Client: The target is a flavodoxin domain-containing protein from Bacillaceae: MSCLVILQSNTGNTRTFLEFLSKNSEQDLHVCEDFNCPPLSSFESIAFGTYTWGNGKIPSEIKQFVIDHHKELKDKKVLIFGSGSTIYPRFCGAVDGLLKICSDSKANIIRTVKFEQRFDESERDETDLYYLIDSIKHWSRPSTI

The starting antibody Fv is: VH: QVQLQQPGTDLVKPGASVKLSCKASGYNIASYPVHWVKQRPGQGLEWIGNILAGLGNINQNEKFKNKATLTVDKSSSTAYMHLSSLTSEDSAVYYCAIENHFLDYWGQGTTLTVSS VL: DIVMTQSQKFMSTSVGDRVSVTCKASQNVENDLAWYQQKPGQSPKALIYSAVIRDSGVPDRFTGSGSGTDFTLTISDVQSEDLTEYFCEQDDSLPFTFGGGTKLEIK

Co-folded model of the target and the binder:
């Protein structure tokens, strides 16, 4: 069994979270970046990784993928992560946008993760990092235990 | 809860100006675009423009660029649309709306009547 | 400007029926289409965004479909409160533009 990660990363910033996600996941990650992914029905746990346009918009490819597969998201354990910049009015607005679409698609949202440019666990509050790791373990754990 | 409060009616004479207000609560009005929409019977809904005060961005339908001026007062959490040189063609219901990812929160609208 | 056309200004239906409201864009707007409901004397209420995603709290009987230029709002099991007006809107390109509206009436 594995977890599916659907990633749209422009400068590599969003990708920097993958090592941390893999390290703290209870299952292997299948990373899909070309949007020709395995059937979502084969996975209980799905993560979306995105970057944010300056106007807070979701990049077009990952947005289209989520819309096209919205019916398959029902009851899936979903984690959403993304990079952004605090110089813009809506920090990581693409994460919030995907959160809305996934929630309206009746996904089971486990956690959202926002970070400035590159993910760096050493810059995060220790209590927040503890809960983030716990969320990743819960997200990645098979539901039949 | 996000709420947008607009005055219900305004009656003005041709040639005058009016400043329509849209007060936001439960929400930081400067972080999300505020849109203005005109509705007349027979012409449906027309997009006037939007303002994202946090970035200083204003986009406006070319049709309204010399008619409408959009501003936001961050301290009172109120968006304004100033309409100038009013004619009977400006008689309409004017809505404000907040864009989170589409126009998901609408004010109740102000009915503007321009009449002699 | 992108012209949004709702070819049927009025449509007759009955409670319990299935009805489809159409909307056509003059050029490709991808999935950047929303549907709004408007009751007399009220502001528009959001129903569907991104052509196919039902907004939170909208009943399951409302379904959006289509992409590109041809879009449909389908109401299954029509209720009496659904007999009102529906607008499409594109938000792909400035200026944003609305369809002319379709009023559902009792047959």
């Amino acid at each position: 069994m594995s977890c599916l990660v659907i990633l749209q990363s422009n400068t590599g910033n969003t990708r920097t979270f993958l090592e941390f996600l893999s390290k703290n996941s209870e299952q292997d990650l299948h990373v899909c970046e070309d949007f020709n992914c395995p059937p979502l029905s084969s996975f209980e746990s799905i993560a979306f990784g995105t970057y944010t346009w300056g106007n807070g918009k979701i990049p077009s490819e990952i947005k289209q993928f989520v819309i096209d597969h919205h019916k398959e998201l029902k009851d899936k354990k979903v984690l959403i992560f993304g990079s952004g910049s605090t110089i813009y009015p809506r920090f990581c607005g693409a994460v919030d946008g995907l959160l809305k679409i996934c929630s309206d698609s009746k996904a089971n949202i486990i956690r959202t993760v926002k970070f400035e440019q590159r993910f760096d666990e050493s810059e995060r509050d220790e209590t927040d990092l503890y809960y983030l790791i716990d969320s990743i373990k819960h997200w990645s754990r098979p539901s039949t235990i | 809860q996000v709420q947008l409060q607009q005055p219900g009616t305004d009656l003005v004479k041709p040639g005058a100006s009016v400043k329509l207000s849209c007060k936001a609560s439960g929400y930081n009005i400067a972080s999300y675009p505020v849109h203005w929409v005109k509705q007349r019977p027979g012409q449906g809904l027309e997009w006037i423009g939007n303002i994202l005060a946090g970035l200083g961005n204003i986009n406006q339908n070319e049709k309204f660029k010399n008619k409408a001026t959009l501003t936001v007062d961050k301290s009172s959490s109120t968006a304004y649309m100033h309409l100038s040189s009013l004619t009977s063609e400006d008689s309409a219901v004017y809505y404000c709306a907040i864009e989170n990812h589409f126009l998901d929160y609408w004010g109740q609208g102000t009915t503007l009547t321009v009449s002699s | 400007d992108i012209v949004m056309t709702q070819s049927q200004k009025f449509m007759s239906t009955s409670v319990g029926d299935r009805v489809s409201v159409t909307c056509k864009a003059s050029q490709n707007v991808e999935n950047d289409l929303a549907w709004y409901q408007q009751k007399p004397g009220q502001s528009p209420k959001a129903l569907i965004y991104s052509a196919v995603i039902r907004d939170s709290g909208v009943p399951d009987r409302f379904t959006g479909s289509g992409s590109g230029t041809d879009f449909t709002l389908t109401i299954s099991d029509v209720q009496s409160e659904d007999l009102t007006e529906y607008f499409c809107e594109q938000d792909d390109s400035l200026p944003f533009t609305f369809g002319g509206g379709t009023k559902l009436e009792i047959k």

Consultant: All structures and binding effects discussed here are computed rather than measured.

Client: Numbering each chain sequentially, true or false: light-chain p.Ser56Arg weakens predicted binding?

Consultant: True, by a large margin, so the starting design remains the incumbent. Ser56, in CDR-L2, only grazes target Asp104. Arginine might seem a natural partner for that acid, but the variant cannot be placed reliably on the target, leaving the cause unclear.

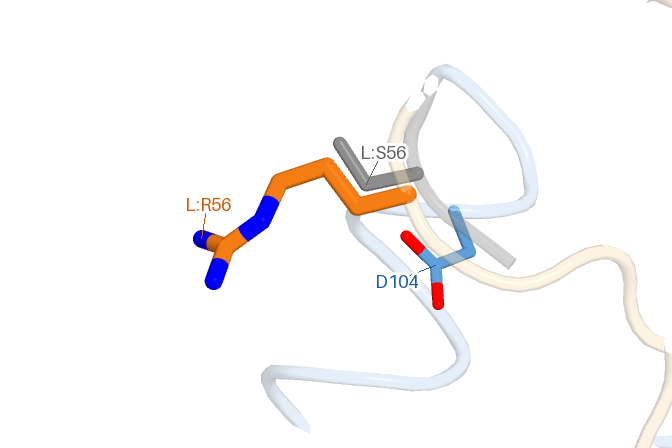
Light-chain p.Ser56Arg overlaid on the earlier pose, with the old side chain gray, the new one orange and target Asp104 blue. Only one of the repeated predictions is pictured each time, with dashes for its possible hydrogen bonds; the description keeps to bonds found in a majority of the models.

Client: Could light-chain p.Arg54Gln give a tighter hold?

Consultant: Yes, the modelled hold is tighter, and this becomes the incumbent. Both side chains at this CDR-L2 position merely brush target Asp104, and light-chain Ile53 loses contact with target Ile101. The contacts don't explain the gain.

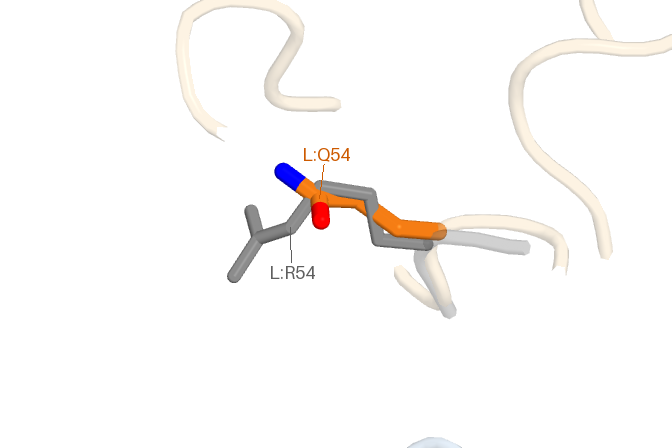
Light-chain p.Arg54Gln, with no target residue near enough to show.

Client: Heavy-chain p.Ser31Asp/p.Pro33Tyr: keep or toss?

Consultant: Keep; predicted binding improves, and both CDR-H1 changes carry forward. Ser31 rests against target Pro89 and forms backbone-mediated hydrogen bonds with Pro89 and Arg90. Asp31 gives up those bonds but lies against both residues, where its negative charge may suit the arginine. Tyr33 reaches target Lys57, whereas proline has no steady partner. Neither change can take the credit alone.

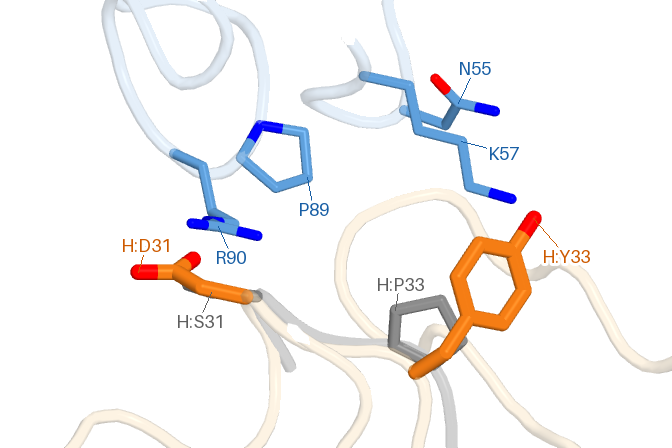
Heavy-chain p.Ser31Asp/p.Pro33Tyr with target Asn55, Lys57, Pro89 and Arg90.

Client: Does light-chain p.Asp55Asn strengthen binding?

Consultant: No, predicted binding is about the same, and the incumbent stays. Asp55, in CDR-L2, forms a salt bridge with target Lys100 but sits near the like-charged target Asp104. Neutral asparagine hydrogen-bonds to the lysine instead, so lost attraction and relieved repulsion may cancel.

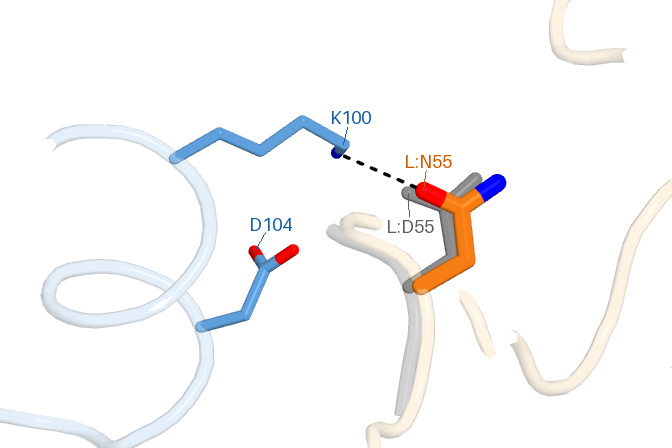
Light-chain p.Asp55Asn with target Lys100 and Asp104.

Client: True or false: with light-chain p.Ser50Ile, the antibody is expected to bind less well than the incumbent?

Consultant: True, far less well, so serine stays. In CDR-L2, Ser50 touches target Ile67, while isoleucine also reaches Lys63 and Ile101. Elsewhere, heavy-chain contacts with target Asn55 and Lys57 disappear, including the salt bridge from heavy-chain Glu99. Fitting isoleucine here may shift the antibody at the heavy chain's expense.

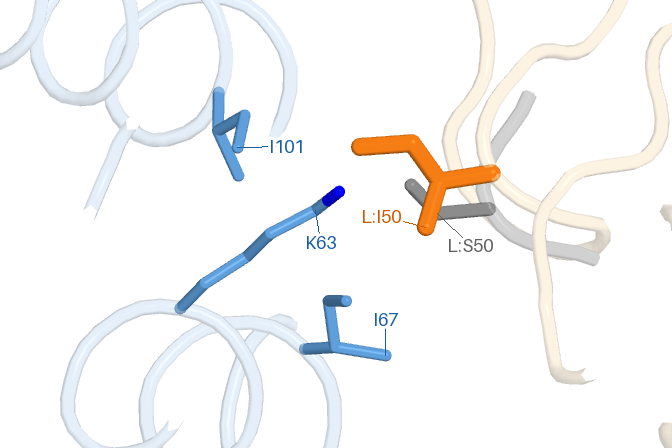
Light-chain p.Ser50Ile with target Lys63, Ile67 and Ile101.

Client: Could light-chain p.Asn31Leu tighten the hold?

Consultant: No, the computed hold is looser, and the change is dropped. Asn31, in CDR-L1, hydrogen-bonds to target Gln64 and leans on Ile67. Leucine touches both, but its nonpolar side chain cannot make that bond, which may account for the loss.

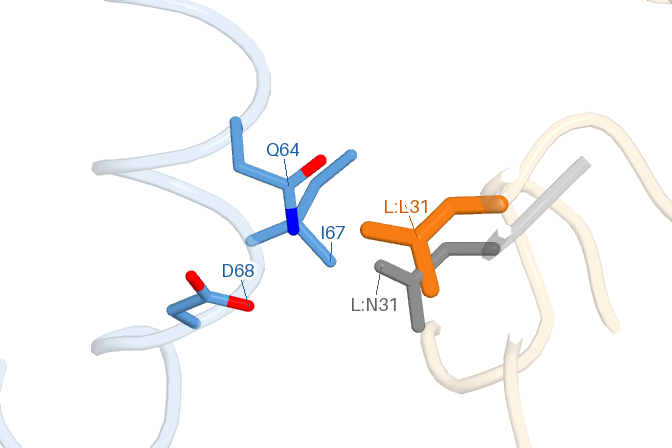
Light-chain p.Asn31Leu with target Gln64, Ile67 and Asp68.

Client: Light-chain p.Ile53Phe: keep or toss, binding-wise?

Consultant: Toss; predicted binding is much worse. Ile53, in CDR-L2, sits against target His70. The larger, rigid ring may not fit beside this helix, though that is a guess, since no dependable arrangement of the complex emerges.

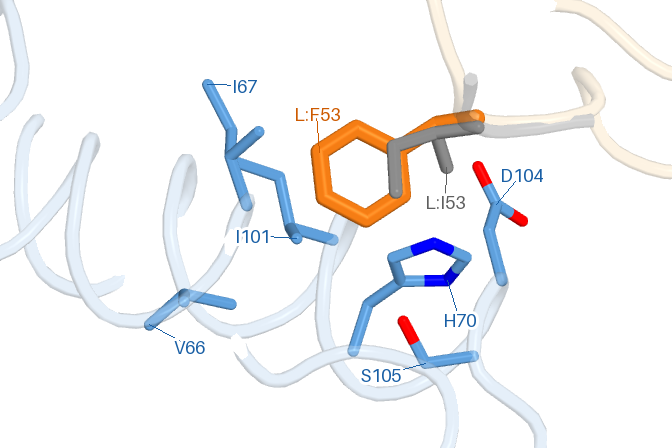
Light-chain p.Ile53Phe with target residues including Ile67, His70, Ile101 and Asp104.

Client: Does heavy-chain p.Ile58Leu/light-chain p.Asp55Asn strengthen binding?

Consultant: No, modelled binding stays similar, and neither change is adopted. Heavy-chain position 58, in CDR-H2, has no lasting target contact with either side chain. Light-chain Asn55 again trades the salt bridge to target Lys100 for a hydrogen bond, consistent with its neutral result alone.

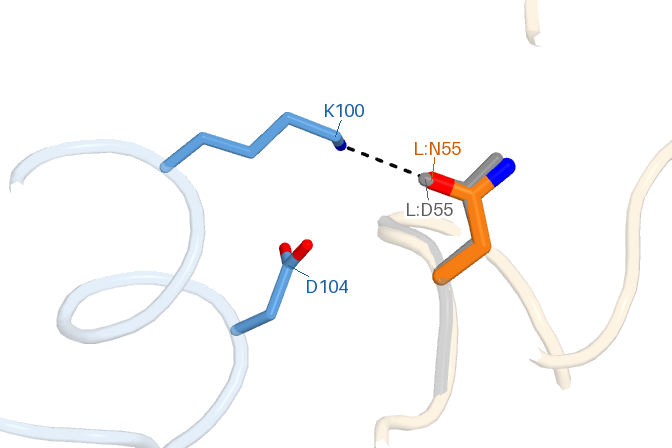
Light-chain p.Asp55Asn with target Lys100 and Asp104.

Client: True or false: light-chain p.Val52Ala lowers predicted affinity?

Consultant: True, sharply, so valine stays. Val52, in CDR-L2, nestles against target His70, whereas the shorter alanine only skims His70 and Ile67. Heavy-chain packing against target Asn55 and Lys57 also diminishes. Valine's nonpolar bulk probably helps seat the antibody on this helix.

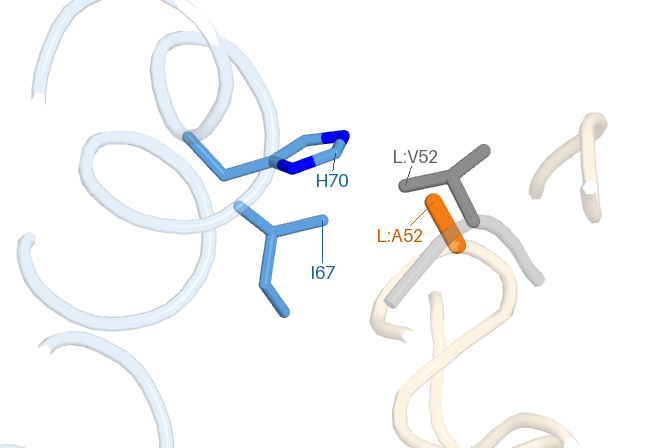
Light-chain p.Val52Ala with target Ile67 and His70.

Client: Could heavy-chain p.Asp31Arg/p.Gly54Arg give a firmer hold?

Consultant: No, the predicted hold is far looser, and the incumbent stands. Asp31 contacts target Pro89 and Arg90, while Gly54, in CDR-H2, just reaches Pro89. The variant has no trustworthy placement. Two bulky, positive side chains might crowd this target loop or repel its Arg90, but their effects cannot be separated.

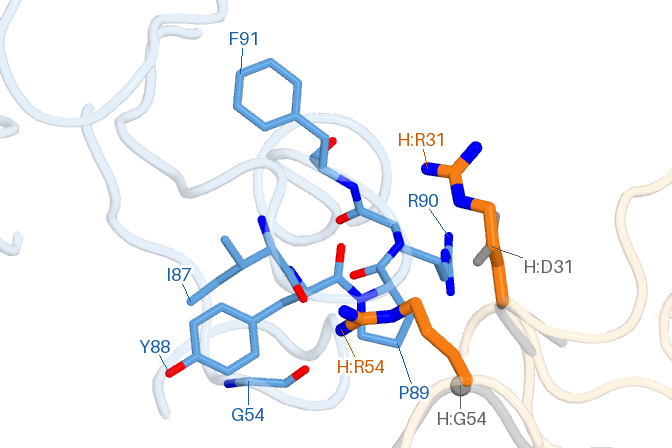
Heavy-chain p.Asp31Arg/p.Gly54Arg overlaid on the earlier pose, with target residues including Tyr88, Pro89 and Arg90.

Client: Keep or toss light-chain p.Ser50Tyr?

Consultant: Either; computed binding is about the same, so the incumbent retains serine. Like isoleucine, tyrosine adds target Lys63 and Ile101 to the Ile67 contact, but here the salt bridge between heavy-chain Glu99 and target Lys57 survives. Size alone therefore seems not to be isoleucine's problem.

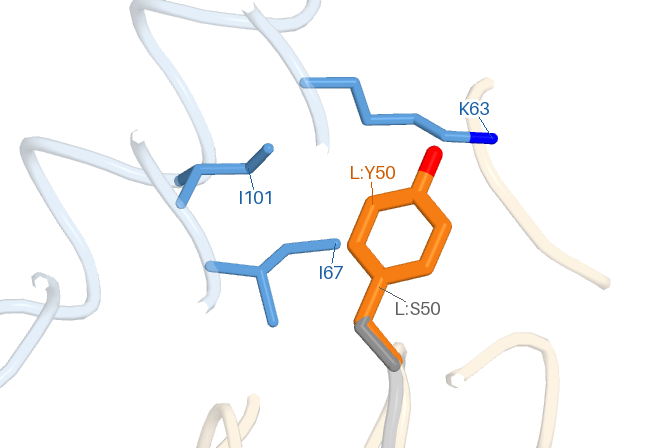
Light-chain p.Ser50Tyr with target Lys63, Ile67 and Ile101.

Client: Does heavy-chain p.Asp31Gln/p.His101Lys strengthen binding?

Consultant: No, predicted binding gets much weaker, and both are discarded. His101, in CDR-H3, fits against target Ile58, Gly97 and Lys100. Lysine touches target Lys100 and Ile101 but brings its positive charge near Lys63. Heavy-chain Gln31 gains a hydrogen bond to the backbone of target Pro89 and loses the Arg90 contact. Repulsion is a plausible cause, although neither change is tested alone.

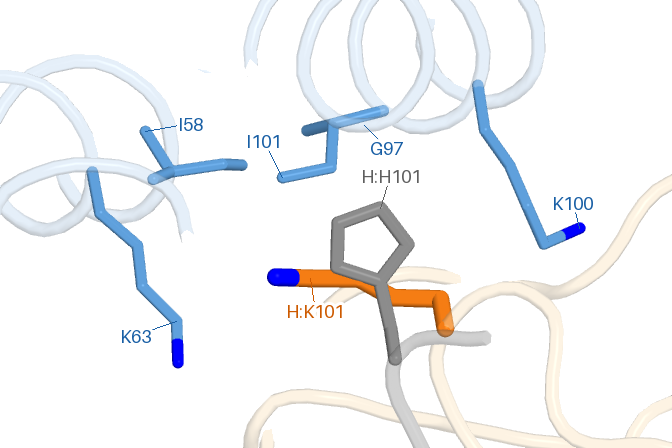
Heavy-chain p.His101Lys with target Ile58, Lys63, Gly97, Lys100 and Ile101.

Client: True or false: light-chain p.Ser50Thr is expected to bind less well than the incumbent?

Consultant: True, and serine stays. Both side chains touch target Ile67. Heavy-chain Tyr33 loses target Lys57, but that also happens in variants that fare as well as the incumbent. Threonine and isoleucine both branch at the beta carbon, unlike serine and tyrosine, suggesting that bulk next to the backbone fits poorly here.

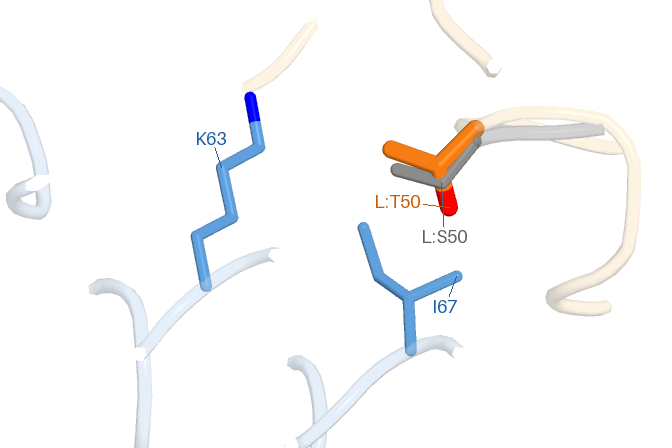
Light-chain p.Ser50Thr with target Lys63 and Ile67.

Client: Could heavy-chain p.Asn57Glu give a tighter hold?

Consultant: Yes, a tighter hold is predicted, making this the incumbent. Neither residue at this CDR-H2 position contacts the target steadily, so there is no direct explanation. Longer-range attraction to target Lys57 or Arg90 is one possibility.

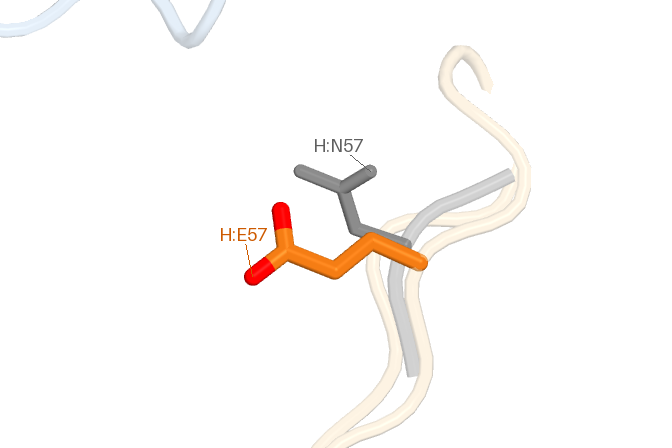
Heavy-chain p.Asn57Glu, with no target residue near enough to show.

Client: Heavy-chain p.Leu52Phe: keep or toss?

Consultant: Toss; modelled binding worsens. Leu52, in CDR-H2, rests on target Asn55. Phenylalanine keeps that contact and adds target Arg90, but heavy-chain Asp31 loses target Pro89. The ring may disturb the neighbouring loop's fit.

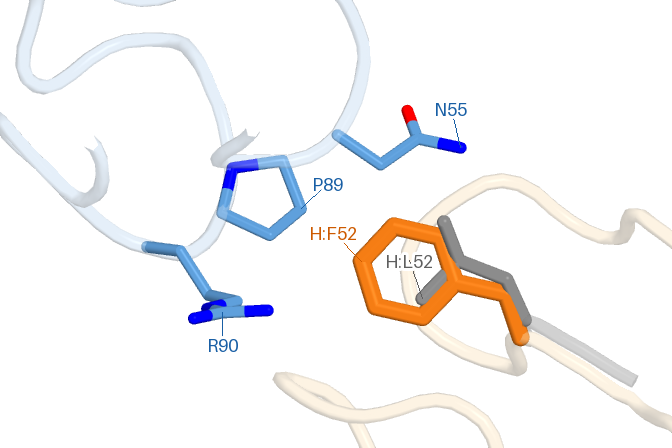
Heavy-chain p.Leu52Phe with target Asn55, Pro89 and Arg90.

Client: Which design is best overall?

Consultant: The one combining light-chain p.Arg54Gln with heavy-chain p.Ser31Asp/p.Pro33Tyr/p.Asn57Glu. It is predicted to bind far better than the starting design, with a confidently modelled interface.

Its sequence is: VH: QVQLQQPGTDLVKPGASVKLSCKASGYNIADYYVHWVKQRPGQGLEWIGNILAGLGEINQNEKFKNKATLTVDKSSSTAYMHLSSLTSEDSAVYYCAIENHFLDYWGQGTTLTVSS VL: DIVMTQSQKFMSTSVGDRVSVTCKASQNVENDLAWYQQKPGQSPKALIYSAVIQDSGVPDRFTGSGSGTDFTLTISDVQSEDLTEYFCEQDDSLPFTFGGGTKLEIK

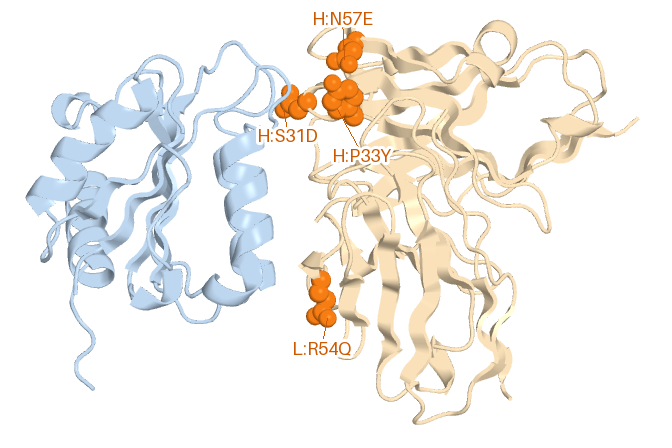
The final complex, with the target pale blue, the antibody pale orange and side chains that differ from the start as orange spheres.

Client: What does this target want from a binder?

Consultant: The predictions favor a heavy chain that meets the target's loops with acidic, aromatic and leucine side chains. Heavy-chain Glu99 and Tyr33 engage target Lys57, heavy-chain Tyr32 and Asn100 hold target Arg90, and heavy-chain Asp31, Leu52 and Leu55 together cover target Asn55 and Pro89.

On the helices, they favor medium-sized nonpolar residues against target His70, namely light-chain Val52 and Ile53. Beside target Ile67, they prefer polar light-chain Asn31, with serine or tyrosine at light-chain position 50. The rings of heavy-chain His101 and light-chain framework Tyr49 lie against target Lys100 and Ile101. Light-chain Tyr49 and the Ser56 backbone hydrogen-bond to target Asp104, and light-chain position 55 can meet target Lys100 with either an acid or an amide. Light-chain Gln54 and heavy-chain Glu57 are favored despite little or no direct contact.

In the light chain, the predictions argue against beta-branching at 50, leucine at 31, alanine at 52, phenylalanine at 53 and arginine at 56. In the heavy chain, they disfavor phenylalanine at 52 and the paired changes that add positive charge near target Arg90 or Lys63. Reaching more target residues does not by itself improve predicted binding.